Client: Which surface of the target, profilin from Mesocestoides corti, does this 63-residue minibinder cover?

Target: MSWDAILNSMLQYPKVTCGCLAGVDGVIWSSSPEFKPSQEDILKIVKVASSGQNESVSISGKKLITVRCGGNELSATGSEYAIHARVLTKAVVIAANSDPKNNPGVNCLLSTASCATANHLASSGF

Starting binder: SSEEEKNFQSALEQIRKELEEGGESGEELEVIVIQIIAILEERGYPEAIRKFRELLEEIKEQQ

The two are predicted to dock like this:
Amino acid sequence: MSWDAILNSMLQYPKVTCGCLAGVDGVIWSSSPEFKPSQEDILKIVKVASSGQNESVSISGKKLITVRCGGNELSATGSEYAIHARVLTKAVVIAANSDPKNNPGVNCLLSTASCATANHLASSGF
Amino acid sequence: SSEEEKNFQSALEQIRKELEEGGESGEELEVIVIQIIAILEERGYPEAIRKFRELLEEIKEQQ
């Protein structure tokens, strides 16, 4: 199954409007249109999720406040994006919603989507 | 849990710092605080909810 096919499956989860699959080196393998985290954005997400030291993160210059981190997980919300990330040995999975103002409490749905996708990748050795 | 409470306290401090420094607009910070309150209501953290509601009022006053 291609990276694009795995991404598209994650995007079918409720309220997931965008996202990406990347290497832990911050190189994007697949991303939805218009969801363009920089390598620096992805590396910061990996760092905060892995370390558990709570800091804000960003997506394309928009700040997100981290509400959960550690254990290779991160949940964050901002004015333009809400995200949930899972960090694996080789990969990071980011599920996002691009309209958090109209979707209060969406982070739990992003967690479900990103965790299911990450579990699939982990079972395949990533 | 104690770990979740630490994360919400850190989020509170980060938002207060943004408010003082003017890095994000007041409107953007209001959206963020409202989203955090929604998360806290799902998780059942009434003391944290009260703190974020107070912060929301502070943000509105500075606009």
């Amino acid at each position: 199954m291609s990276w694009d096919a795995i991404l598209n499956s994650m995007l079918q989860y409720p309220k997931v409007t965008c996202g990406c699959l990347a290497g832990v080196d911050g190189v994007i393998w697949s991303s939805s249109p218009e969801f363009k985290p920089s390598q620096e954005d992805i590396l910061k997400i990996v760092k905060v999720a892995s370390s558990g030291q709570n800091e804000s993160v960003s997506i394309s210059g928009k700040k997100l406040i981290t509400v959960r981190c550690g254990g290779n997980e991160l949940s964050a919300t901002g004015s333009e994006y809400a995200i949930h990330a899972r960090v694996l040995t080789k990969a990071v999975v980011i599920a996002a919603n691009s309209d958090p103002k109209n979707n209060p409490g969406v982070n739990c749905l992003l967690s479900t989507a990103s965790c299911a996708t990450a579990n699939h990748l982990a079972s395949s050795g990533f | 849990s104690s770990e979740e409470e630490k994360n919400f306290q850190s989020a509170l401090e980060q938002i207060r710092k943004e408010l003082e420094e003017g890095g994000e607009s007041g409107e953007e910070l209001e959206v963020i605080v409202i989203q955090i309150i929604a998360i806290l209501e799902e998780r059942g953290y009434p003391e944290a909810i009260r703190k974020f509601r107070e912060l929301l009022e502070e943000i509105k006053e500075q606009q």

Consultant: Its first two helices lie across the target's strand residues from Lys62 to Arg68, the neighbouring Asn54 loop, and a patch formed by Thr77 to Ser79 and Pro100 to Asn107. Every residue we discuss from 54 upward is the target's; lower numbers are the binder's. All structures and binding changes here are model predictions, not observations.

Client: What does Q14T+I15K+A38V do?

Consultant: Predicted binding is sharply reduced. Thr14 drops Gln14's hydrogen bonds to Asn54 and Ser56, and Val38 only grazes Gly105. Lys15 finds new hydrogen bonds but puts a charge against hydrophobic Ile65, possibly a poor fit. The binder shifts, and no single swap can be blamed.

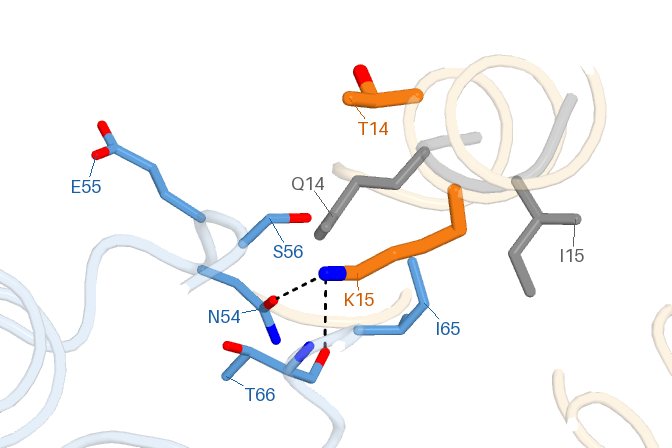
I15K and Q14T near target Asn54, Ser56 and Ile65, with old side chains gray, new ones orange and target residues blue. Throughout, dashed lines are the polar contacts of just the one model drawn; the text follows the consensus of the predictions, so the two can differ.

Client: And V31I, in the second helix?

Consultant: Predicted affinity rises, so this becomes the baseline. Ile31 meets Ser79 and Lys101 just as valine does; its extra carbon probably fills the space more snugly.

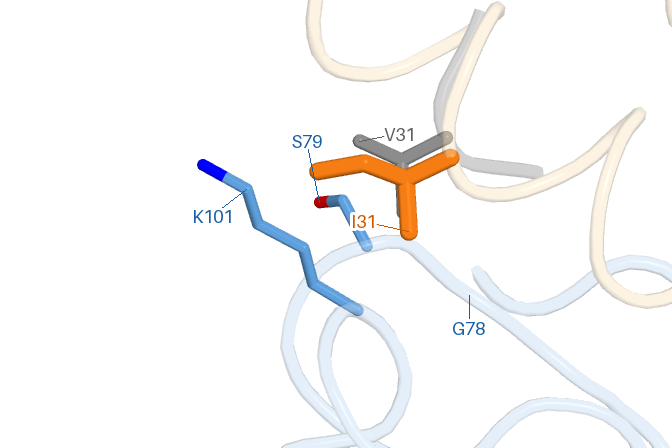
V31I beside target Ser79 and Lys101.

Client: How about N7S+S10Y+E42K?

Consultant: It is a much poorer predicted binder. Ser7 still hydrogen-bonds to Asn54 and Lys42 reaches Cys108, but bulky Tyr10 loses serine's bond to Asn54. Gln14's bonds and Ile15's contact with Ile65 also go, suggesting a disturbed first helix.

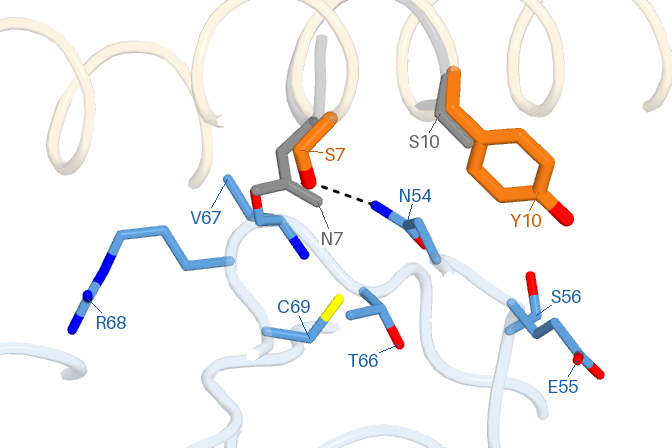
N7S and S10Y near target Asn54, Glu55 and Val67.

Client: What happens with I31L?

Consultant: The calculation disfavors it. Leu31 keeps Lys101 but lets go of Ser79. Valine and isoleucine both branch next to the backbone and touch both residues, so shape seems to matter.

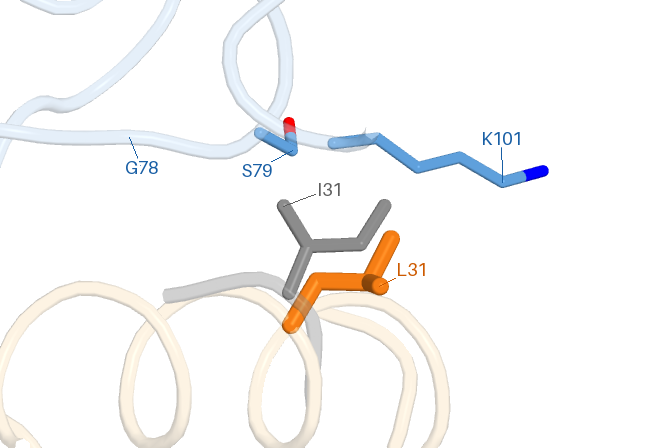
I31L beside target Ser79 and Lys101.

Client: And I34R+E42Q?

Consultant: Predicted binding is improved, and both swaps join the baseline. Glu42 only brushes Gly105 and Cys108, whereas Gln42 rests on Gly105 and hydrogen-bonds to its backbone. An amide can donate a hydrogen bond where a carboxylate cannot. That may explain the gain, though Arg34, which like Ile34 has no lasting target contact, could contribute.

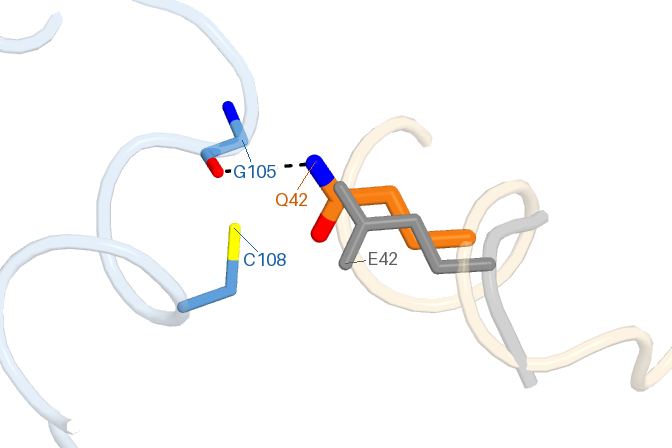
E42Q near target Gly105 and Cys108.

Client: What about E13Q+Q35N+I49A?

Consultant: Predicted binding is essentially unchanged, so the baseline stands. Positions 13 and 49 stay off the target. Asn35 keeps Thr77 and the backbone bond to Pro100, trades Pro100's side for Pro104, and bonds to Gly105, with no net benefit for the trio.

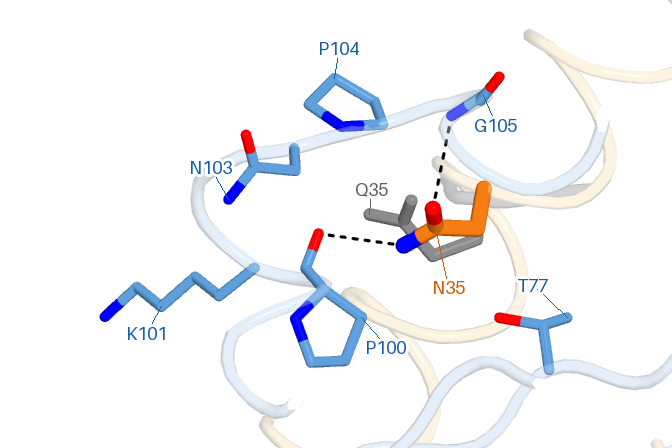
Q35N among target Thr77, Pro100, Pro104 and Gly105.

Client: Where does I39M leave us?

Consultant: Predicted affinity holds about level, and Ile39 stays. Methionine extends beyond Asn107 to Val67 and Thr77, but ordering its flexible chain may offset that reach.

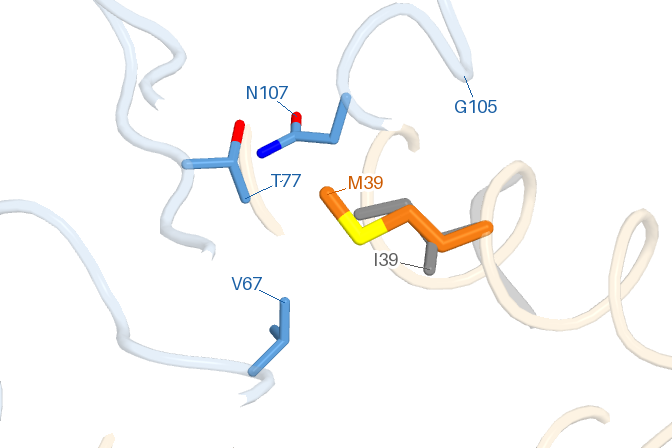
I39M near target Val67, Thr77 and Asn107.

Client: How does A38Y+Q42L fare?

Consultant: Predicted affinity falls. Tyr38 covers Gly105 as well as Pro104, but Leu42 cannot make glutamine's hydrogen bond and leaves the target, while Ile39 loses Asn107. The missing bond is a plausible cause, though tyrosine's bulk may share the blame.

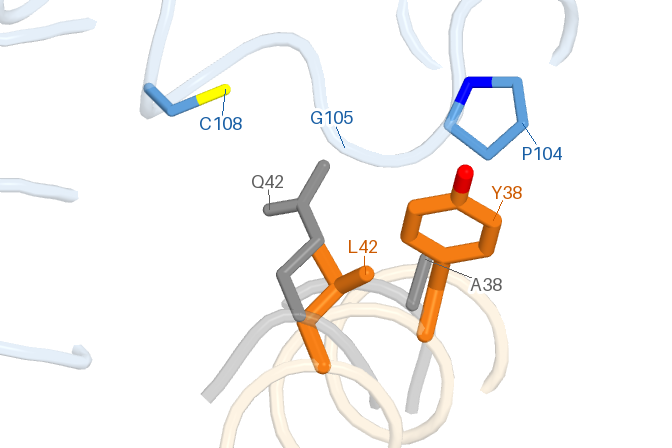
A38Y and Q42L near target Pro104, Gly105 and Cys108.

Client: And S10N+E28A?

Consultant: The calculation is indifferent, so neither is kept. Asn10 touches Asn54 without serine's hydrogen bond, and Ala28 nearly loses Ser79. Those interactions look dispensable, unless a new bond from Gln35 to Gly105 compensates.

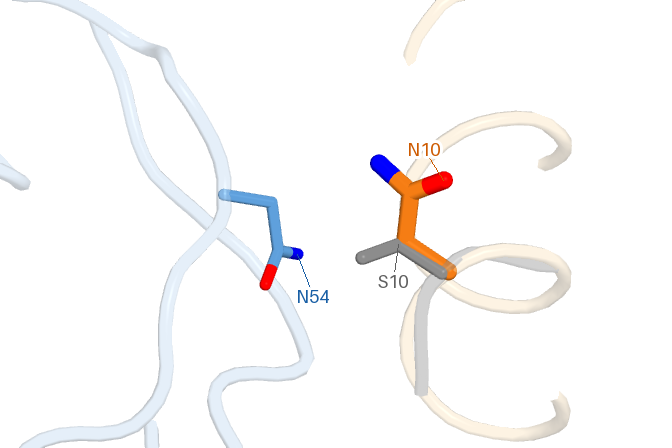
S10N beside target Asn54.

Client: What does E24Y do, in the loop between the helices?

Consultant: It is strongly disfavored by the calculation. Glu24 skims Lys63, and Tyr24 merely skims Ile65. The binder repositions, and Asn7 loses Asn54, Val67 and Arg68. That rearrangement probably matters more than the faint local contacts.

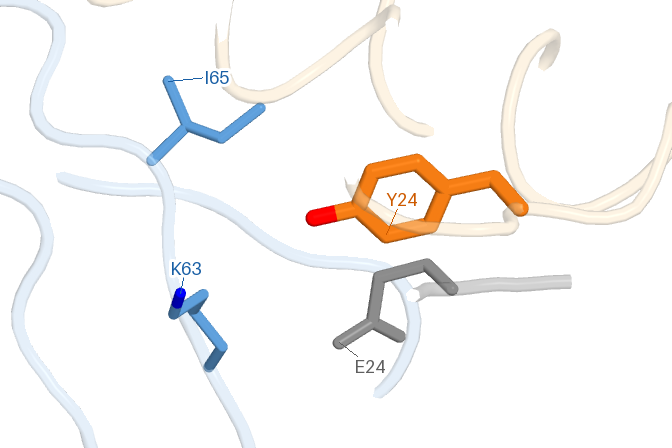
E24Y near target Lys63 and Ile65.

Client: How about A11M, in the first helix?

Consultant: This is a poorer predicted binder. Ala11 sits lightly over the strand from Ile65 to Val67. Methionine presses on both those residues, but Asn7 and Phe8 lose their packing against the strand, which suggests crowding.

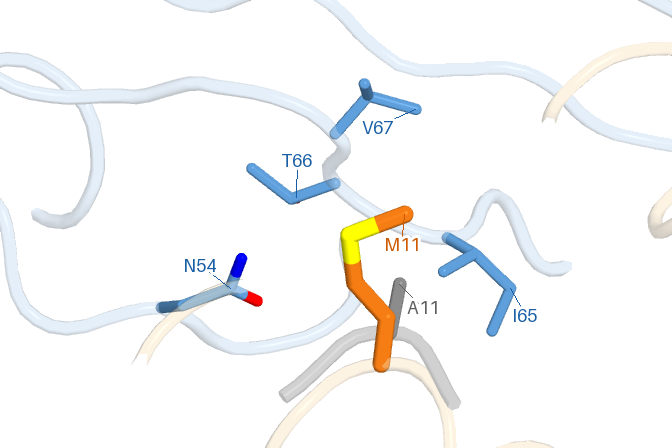
A11M beside target Ile65, Thr66 and Val67.

Client: And N7D?

Consultant: Predicted binding is about the same, and Asn7 remains. The similarly shaped aspartate keeps the hydrogen bond to Asn54 and the contacts with Val67 and Arg68. Its charge brings no evident reward from the arginine.

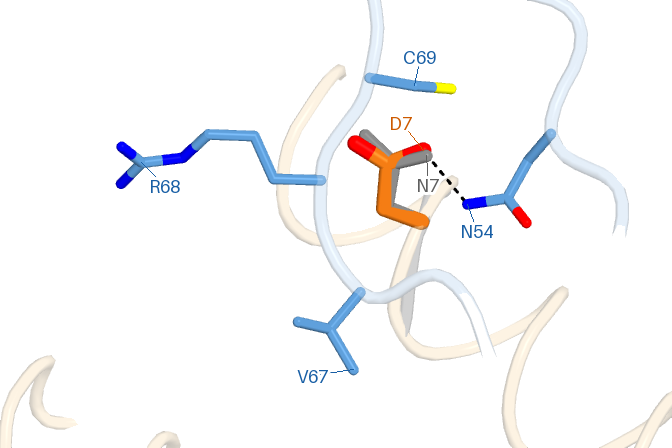
N7D near target Asn54, Val67 and Arg68.

Client: What comes of Q14E+Q42E+R43M?

Consultant: Predicted binding is reduced. Glu14 exchanges bonds to Asn54 and Ser56 for a salt bridge with Lys63, and Met43 removes a like charge beside Arg68. However, Glu42 loses Gly105, again hinting that glutamine matters there, although the effects cannot be separated.

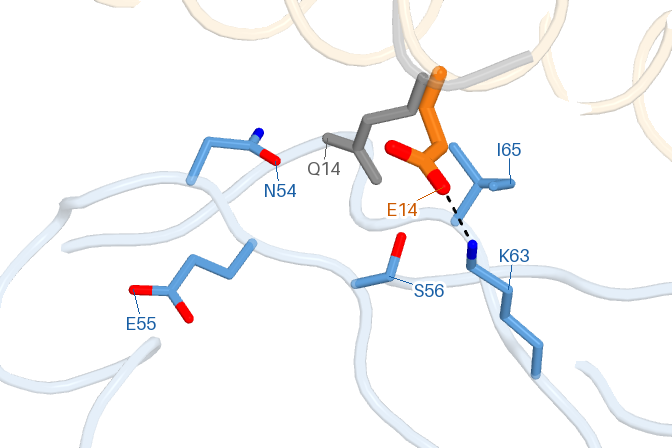
Q14E near target Asn54, Ser56 and Lys63.

Client: And Q14N+I15V+Q35G?

Consultant: The calculation favors it, and all three enter the baseline. Asn14 gives up the bonds to Asn54 and Ser56, Val15 keeps Ile65, and Gly35 relinquishes Thr77 and Pro100. Meanwhile Ile31 gains Pro100 and Ile36 gains Ile65. Smaller side chains may let the helices settle closer, but no swap can be credited alone.

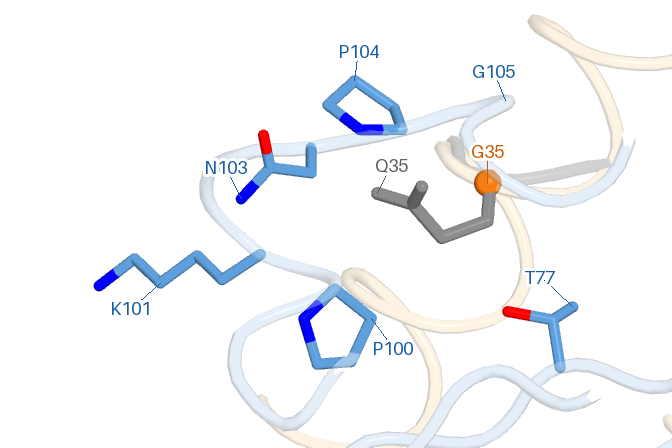
Q35G near target Thr77, Pro100, Pro104 and Gly105.

Client: What about I36T?

Consultant: Predicted affinity drops. Ile36 spans Ile65 and Val67, while threonine reaches only Val67. A shorter, polar side chain probably suits this greasy patch less well.

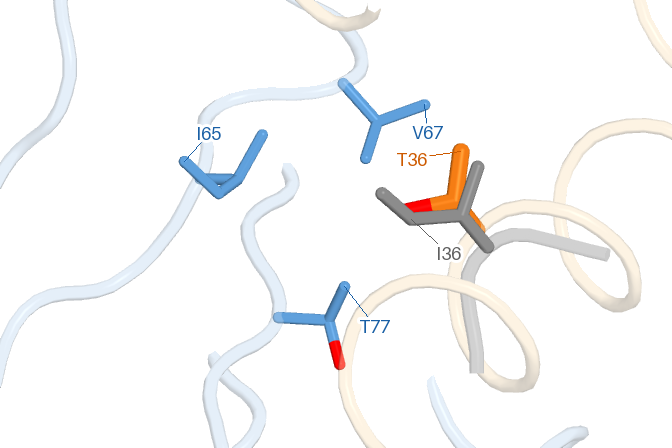
I36T beside target Ile65, Val67 and Thr77.

Client: And N7E+E24D+E27K?

Consultant: Predicted binding is greatly reduced. Glu7 loses the Asn54 hydrogen bond, along with Val67 and Arg68. Since aspartate is tolerated, length is a likelier problem than charge. Asp24 and Lys27 also lose faint contacts, including those with Lys63 and Lys101 respectively, so the cause may be shared.

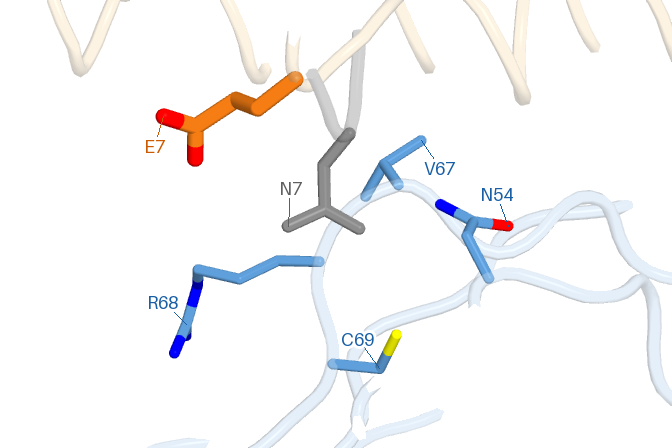
N7E near target Asn54, Val67 and Arg68.

Client: Which design is best overall?

Consultant: The one carrying Q14N+I15V+V31I+I34R+Q35G+E42Q. It is a much better predicted binder than the start, with a confidently modelled interface.

Final binder: SSEEEKNFQSALENVRKELEEGGESGEELEIIVRGIIAILEQRGYPEAIRKFRELLEEIKEQQ

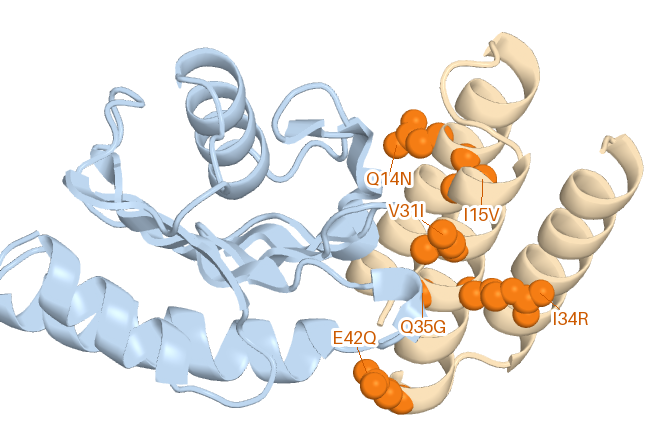
The final complex, with the target pale blue, the binder pale orange and side chains that differ from the start as orange spheres.

Client: So what does this target want from a binder?

Consultant: The predictions favor a compact hydrophobic centre: Val15, Ile32 and Ile36 over the target's Ile65, with Ile36 also covering Val67. They prefer isoleucine at 31, against Ser79, Pro100 and Lys101, and accept isoleucine or methionine at 39, by Asn107. Alanine suits 11, and the best design is also small at 35 and 38.

Around the rim, they favor asparagine or aspartate at 7 for Asn54 and, less certainly, glutamine at 42 for the Gly105 backbone. Glu18 and Glu28 pair with Lys63 and Lys62, though Glu28 appears replaceable.

They argue against methionine at 11, tyrosine at 24, leucine at 31 and threonine at 36. Lysine at 15, glutamate at 7 and tyrosine at 10 or 38 are suspect, but appear only in combinations. Extra contacts do not reliably raise predicted affinity; a close fit seems to count for more.